# Side-chain substitutions in a nanobody against a YchJ family protein

A strand-borne tryptophan is the most distinctive residue of this site on a YchJ family metal-binding protein from unclassified Thiomicrorhabdus. Around it lie tyrosines, leucines and polar loops.

Target, possibly a single domain: MIDEQECDCGSGKSFTECCGPILAGKKVAESAEALMRSRYCAFKRKNESYLLASWANETRPESIEFTPDLEWVKLQINGRKMGRKKDSEGWVTFVAHYRMGQSGLTGYLHEKSYFRKEADGLWRYVDGEVKSS

Starting nanobody (VHH): EVQLQASGGGLVQAGGSLRLSCAASGSLSSDSPVAWYRQSPGKERELVAKSEYDKTYYADSVKGRFTISNDAAKNTVDLQMNSLKPEDTAVYYCNAVVLLNSRGWQSLKLVWGQGTQVTVSS

Predicted complex (target, then binder):
Amino acid sequence: MIDEQECDCGSGKSFTECCGPILAGKKVAESAEALMRSRYCAFKRKNESYLLASWANETRPESIEFTPDLEWVKLQINGRKMGRKKDSEGWVTFVAHYRMGQSGLTGYLHEKSYFRKEADGLWRYVDGEVKSS
Amino acid sequence: EVQLQASGGGLVQAGGSLRLSCAASGSLSSDSPVAWYRQSPGKERELVAKSEYDKTYYADSVKGRFTISNDAAKNTVDLQMNSLKPEDTAVYYCNAVVLLNSRGWQSLKLVWGQGTQVTVSS
Repeated sequence: MIDEQECDCGSGKSFTECCGPILAGKKVAESAEALMRSRYCAFKRKNESYLLASWANETRPESIEFTPDLEWVKLQINGRKMGRKKDSEGWVTFVAHYRMGQSGLTGYLHEKSYFRKEADGLWRYVDGEVKSS
Repeated sequence: EVQLQASGGGLVQAGGSLRLSCAASGSLSSDSPVAWYRQSPGKERELVAKSEYDKTYYADSVKGRFTISNDAAKNTVDLQMNSLKPEDTAVYYCNAVVLLNSRGWQSLKLVWGQGTQVTVSS
């Protein structure tokens, strides 16, 4: 029997013990970092409904256009400011590495993301400062 | 709308040099991943060189003769081609990964453009 795969978010935990239950709605993300990790996994899986549901209403796009042939290959958390269970807002700085299958080009996306715990007690993504290299 | 354009081609004698540039219709970040390809008539398109952050890669057929570099002032990625041979004759293309906007994830796009003809006479 093959063991369960590690979560793509790089936490070191299995998917079913990390982002899986969050994506499935069985658990809520209890920190900005946990939400960010779950959203990375959702982007990798092209899970539009989860991404939109975890987005703050005032910044939520109408839909998400996933880039063809883009593969997310690694997530690295570089910093955090607030975003703990007791906080009402938080920032997470990270680098997400990608590969474009058609060309074989690789690069990374750097973002400082802002999150807010809304009135319903749920963390949501608001916006971020994004750069690519 | 973002389109890439490779430029700088032309006719050159064997042993000569040319410098190609890859630019977007808007601006192209000097940090954008860029690849150069070429295609000769009747042949498959082949990768020539690519620039990824601080790494470069060259096909064996051009290693030591071609150099990829960034021009941050013009927001182009250039391909310097030295010691050109008749077999380097081809249409040269570039593509790049660009960030179309800063509204979040998945705004990365792979963009191609029209090529530039390089002809190396014997």

Numbering is sequential along each chain and follows no antibody scheme. All structures and effects come from computed models of the interface, and none from experiment. Each candidate is compared with the parent, the best design so far, and substitutions always refer to the binder.

## 1. V34D

V34D, in CDR1, is predicted to diminish binding greatly. Val34 only grazes target Leu105, yet the aspartate variant has no reliable pose. A charge may be poorly tolerated at a position that probably faces the nanobody's core.

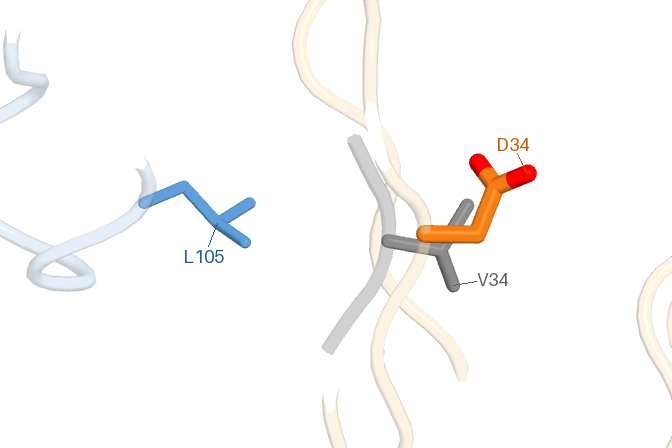
V34D, laid onto the parent's pose near target Leu105, with the old side chain gray, the new one orange and target residues blue. Dashes in these pictures mark polar contacts in a single prediction; the description keeps to bonds found in a majority of the models.

## 2. D31Q and A96V

With D31Q in CDR1 and A96V in CDR3, predicted affinity is lower. Gln31 keeps the contact with target Ser133, while Val96 loses alanine's faint touch on target Leu105. Binder Trp105 gains target Met36 but loses its hydrogen bond to Glu111, and binder Leu99 leaves target Lys131. The cost cannot be assigned to either substitution.

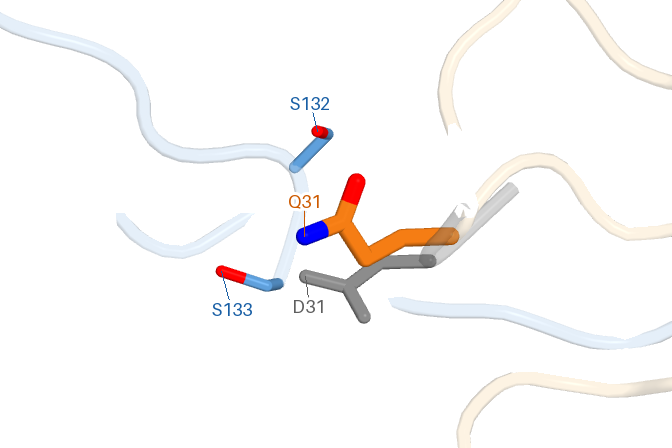
D31Q beside target Ser132 and Ser133.

## 3. W105V

The CDR3 substitution W105V is predicted to boost binding, and this candidate becomes the parent. The tryptophan lies against target Tyr40, Phe43, Trp72, Phe94, Ala96 and Leu109 and hydrogen-bonds to Glu111, whereas valine rests on target Pro61. Binder Gln106 trades its backbone bond to target Thr67 for contact with Val130. The contacts alone do not explain the gain, though accommodating the large ring may strain the loop.

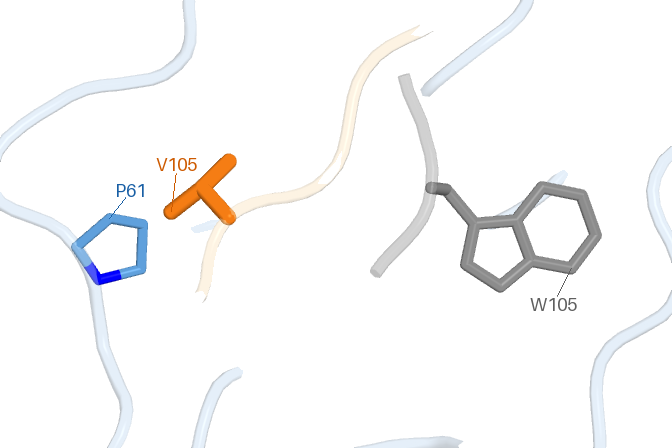
W105V near target Pro61, with the old binder laid onto the new pose.

## 4. D31N and P33L

Predicted affinity falls sharply with D31N and P33L, both in CDR1. In the parent, both residues meet target Ser133, and Pro33 also covers target Leu105. The variant cannot be placed with confidence. Losing proline's rigidity is a plausible cause, but it is not isolated.

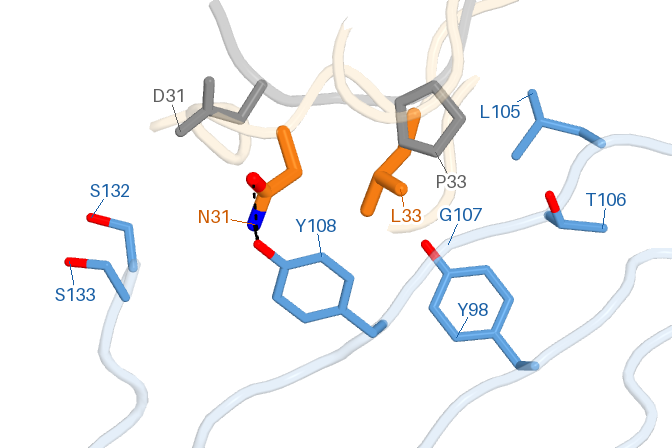
P33L and D31N near target Leu105, Thr106, Tyr108 and Ser133.

## 5. V97I and L108F

Combining V97I and L108F in CDR3 lowers predicted affinity. Both larger residues keep their partners: target Tyr98, Met100 and Leu105 for Ile97, and target Thr67, Leu70, Trp72, Tyr98 and Leu109 for Phe108. Binder Leu110, however, loses target Met100, and binder Gln106 moves from target Val130 to Leu109. The added bulk may displace neighbours.

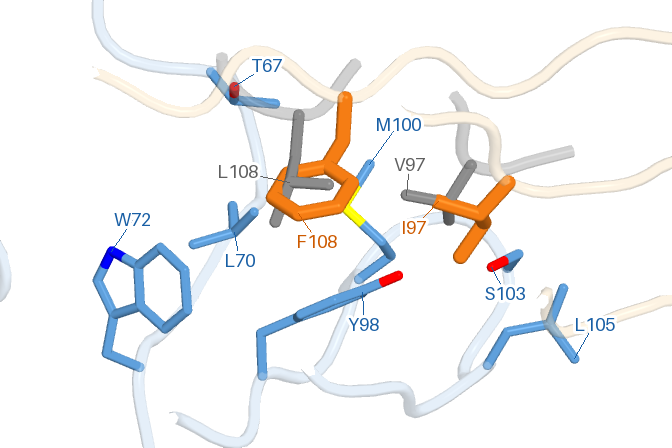
L108F and V97I among target Trp72, Tyr98, Met100 and Leu105.

## 6. S32N and S107V

S32N in CDR1 and S107V in CDR3 raise predicted affinity, and both are carried forward. Position 32 has no stable target contact before or after, while Val107 newly brushes target Glu65 and Thr67. Binder Ser102 gains a hydrogen bond to Glu65, although binder Asp31 loses target Ser133. The β-branched valine may steady CDR3, but the credit could belong to either change.

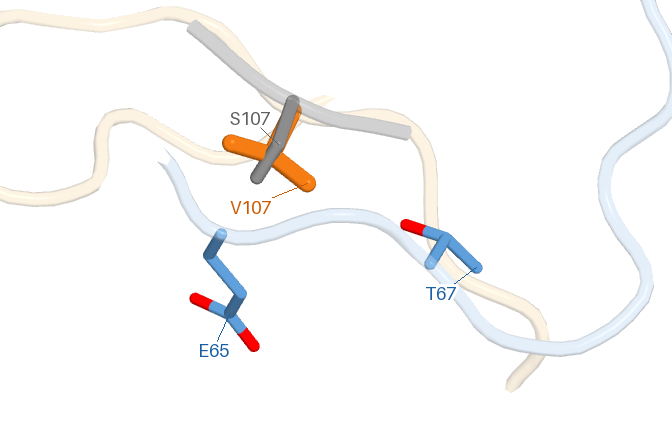
S107V beside target Glu65 and Thr67.

## 7. E52D and K55G

Predicted affinity is higher with E52D and K55G in CDR2, and the pair joins the parent. Asp52 keeps glutamate's hydrogen bonds to the backbone and side chain of target Thr106 and adds contact with Leu105. Neither residue at position 55 engages the target steadily.

Binder Tyr53 now pairs backbone to backbone with Thr106 and reaches target His97 while leaving Ser133. Binder Lys50 bonds to the backbone of target Ser103. A shorter acid and a flexible glycine may together let CDR2 settle against the strand.

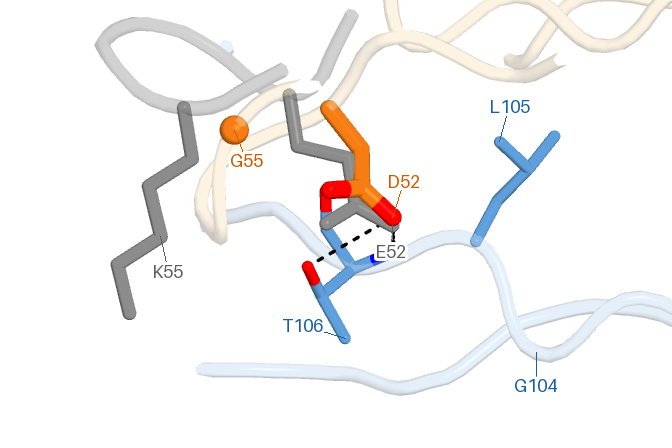
E52D and K55G near target Gly104, Leu105 and Thr106.

## 8. K50M and D52L

K50M and D52L, also in CDR2, are predicted to diminish binding severely. Met50 lies against target Met100, Ser103 and Leu105, and Leu52 against Leu105 and Thr106, but their predecessors' hydrogen bonds disappear. The pose shifts, pulling binder Pro33 and Ala35 off Leu105. Nonpolar contact appears to be a poor replacement for these directional bonds.

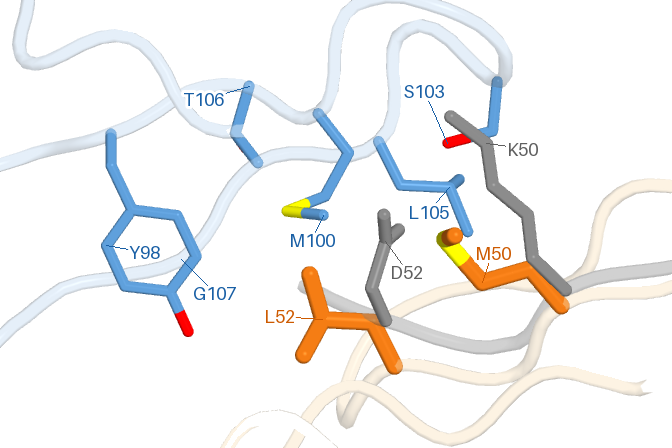
D52L and K50M near target Met100, Ser103, Leu105 and Thr106, with the old binder laid onto the new pose.

## 9. S51A and S102T

S51A in CDR2 and S102T in CDR3 leave predicted affinity essentially unchanged, so the parent stands. Position 51 skims target Leu105 either way. Thr102 loses serine's hydrogen bond to target Glu65, which suggests that this bond is dispensable.

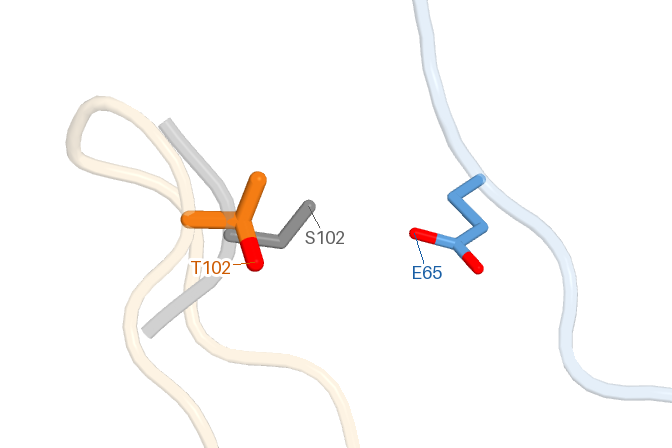
S102T near target Glu65.

## 10. R103L and L108E

Predicted affinity is far lower with R103L and L108E in CDR3. Position 103 exchanges a hydrogen bond to target Ser63 for contacts with Phe43, Trp72, Phe94 and Leu109. Glu108 loses leucine's backbone bond to target Thr67 and its hold on Trp72, Tyr98 and Leu109, and the pose moves. Charge probably suits that hydrophobic patch badly, and the new contacts of Leu103 do not rescue the design.

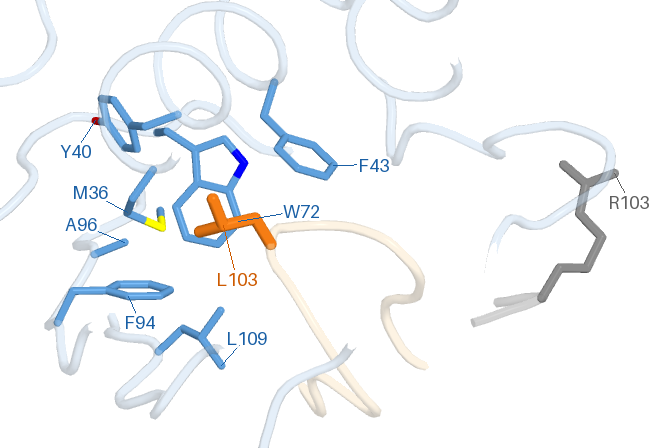
R103L among target Phe43, Trp72, Phe94 and Leu109, with the old binder laid onto the new pose.

## 11. L108F and K109F

A large drop in predicted affinity follows L108F and K109F in CDR3. Phe108 keeps leucine's contacts and adds target Leu70 and Ser133. Phe109 merely rests against target Glu65, with which lysine forms a salt bridge. Binder Leu110 again loses target Met100, so crowding may compound the lost charge pair.

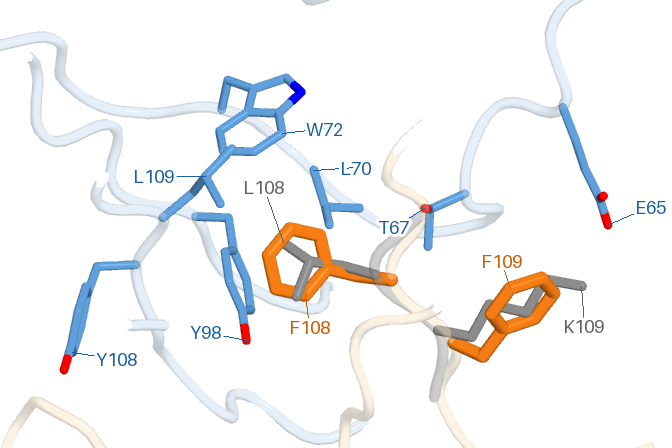
L108F and K109F near target Glu65, Thr67, Trp72 and Tyr98.

## 12. L108N and K109W

At the same positions, L108N and K109W are predicted to diminish binding greatly. Neither new residue holds the target, and the pose changes. Losing both the packing around target Trp72 and the salt bridge to Glu65 probably unmoors this end of CDR3.

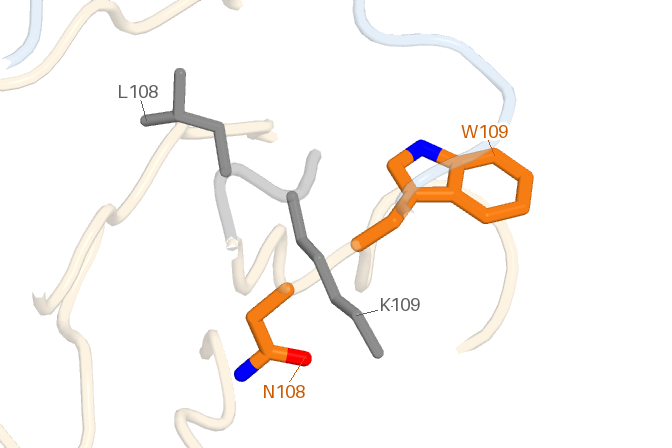
L108N and K109W, with the old binder laid onto the new pose and no target residue close enough to draw.

## 13. L99E

Predicted affinity is much lower with L99E alone. This CDR3 leucine lies along target Val130, Lys131 and Ser132, whereas glutamate scarcely reaches Val130 and forms no salt bridge with Lys131. This strand seems to favor a nonpolar partner.

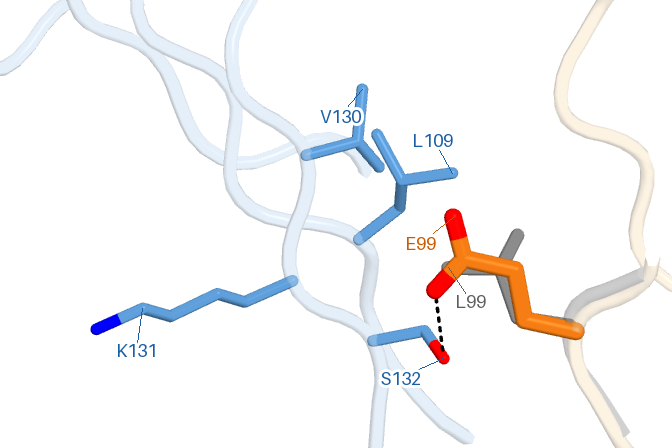
L99E near target Val130, Lys131 and Ser132.

## 14. V34L

V34L, in CDR1, makes little difference to predicted affinity and is not retained. Leucine, like valine, only grazes target Leu105. Set beside V34D, this suggests that hydrophobicity matters more here than exact shape.

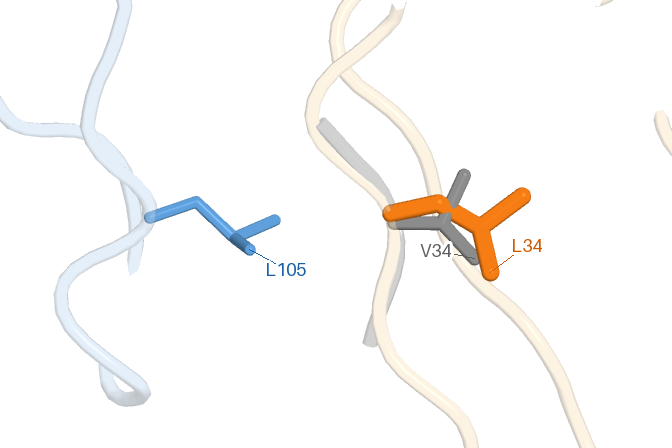
V34L near target Leu105.

## 15. L108A

L108A, in CDR3, is predicted to diminish binding. Alanine touches target Leu70 and Tyr98 but loses Trp72, Leu109 and the backbone bond to Thr67. Binder Leu99 also leaves target Val130. A methyl group appears too small to hold the loop on this patch.

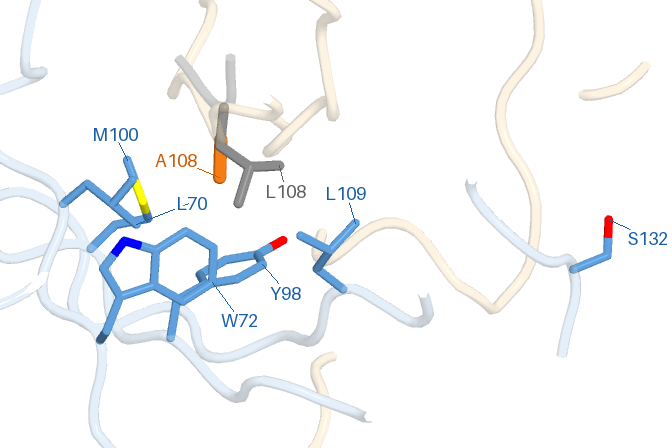
L108A near target Leu70, Trp72, Tyr98 and Leu109.

## 16. D52G and K109H

With D52G in CDR2 and K109H in CDR3, predicted affinity is lower. Glycine gives up aspartate's hydrogen bonds to target Thr106, and histidine replaces the salt bridge to target Glu65 with a hydrogen bond. Either loss could account for the decline.

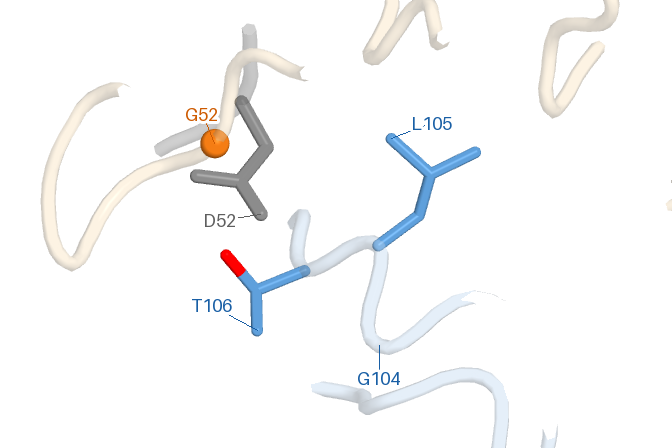
D52G near target Gly104, Leu105 and Thr106.

## What the target wants from a binder

Candidate 7 is the best design, carrying S32N, E52D, K55G, W105V and S107V. Its interface is modelled with confidence, and its predicted affinity is far higher than that of the starting nanobody.

Final sequence: EVQLQASGGGLVQAGGSLRLSCAASGSLSSDNPVAWYRQSPGKERELVAKSDYDGTYYADSVKGRFTISNDAAKNTVDLQMNSLKPEDTAVYYCNAVVLLNSRGVQVLKLVWGQGTQVTVSS

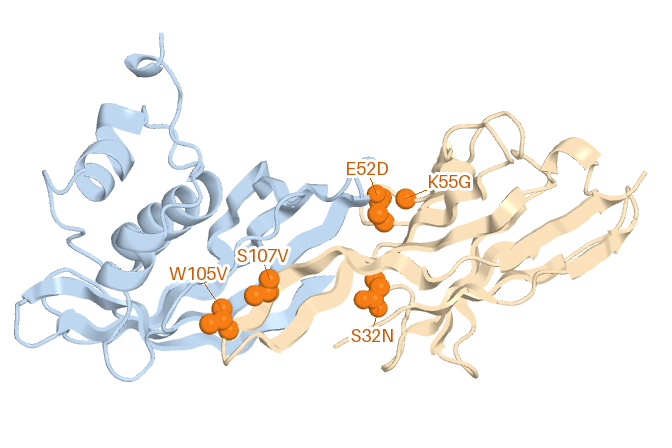
The final complex, with the target pale blue, the binder pale orange and side chains that differ from the start as orange spheres.

The predictions favor medium-sized aliphatic residues in CDR3: Leu108 against target Trp72, Tyr98 and Leu109, and Leu99 along target Val130 to Ser132. Valine is preferred to tryptophan at binder position 105. Binder Pro33, Ala35 and Val97 cover target Leu105, while binder Val97 and Leu110 meet target Met100.

Around this packing, the models favor polar partners: binder Asp52, Tyr53 and Asp54 for target Thr106, binder Lys50 for the backbone of target Ser103, and binder Lys109 for target Glu65. The support for these comes from modelled contacts and paired substitutions, so their individual worth is uncertain.

The predictions argue against acids at binder positions 34 and 99, against shrinking Leu108, and against removing the CDR2 hydrogen bonds. Aromatic or polar residues at 108, and the loss of Pro33 or Lys109, also accompany lower predicted affinity, though only in combination with other changes.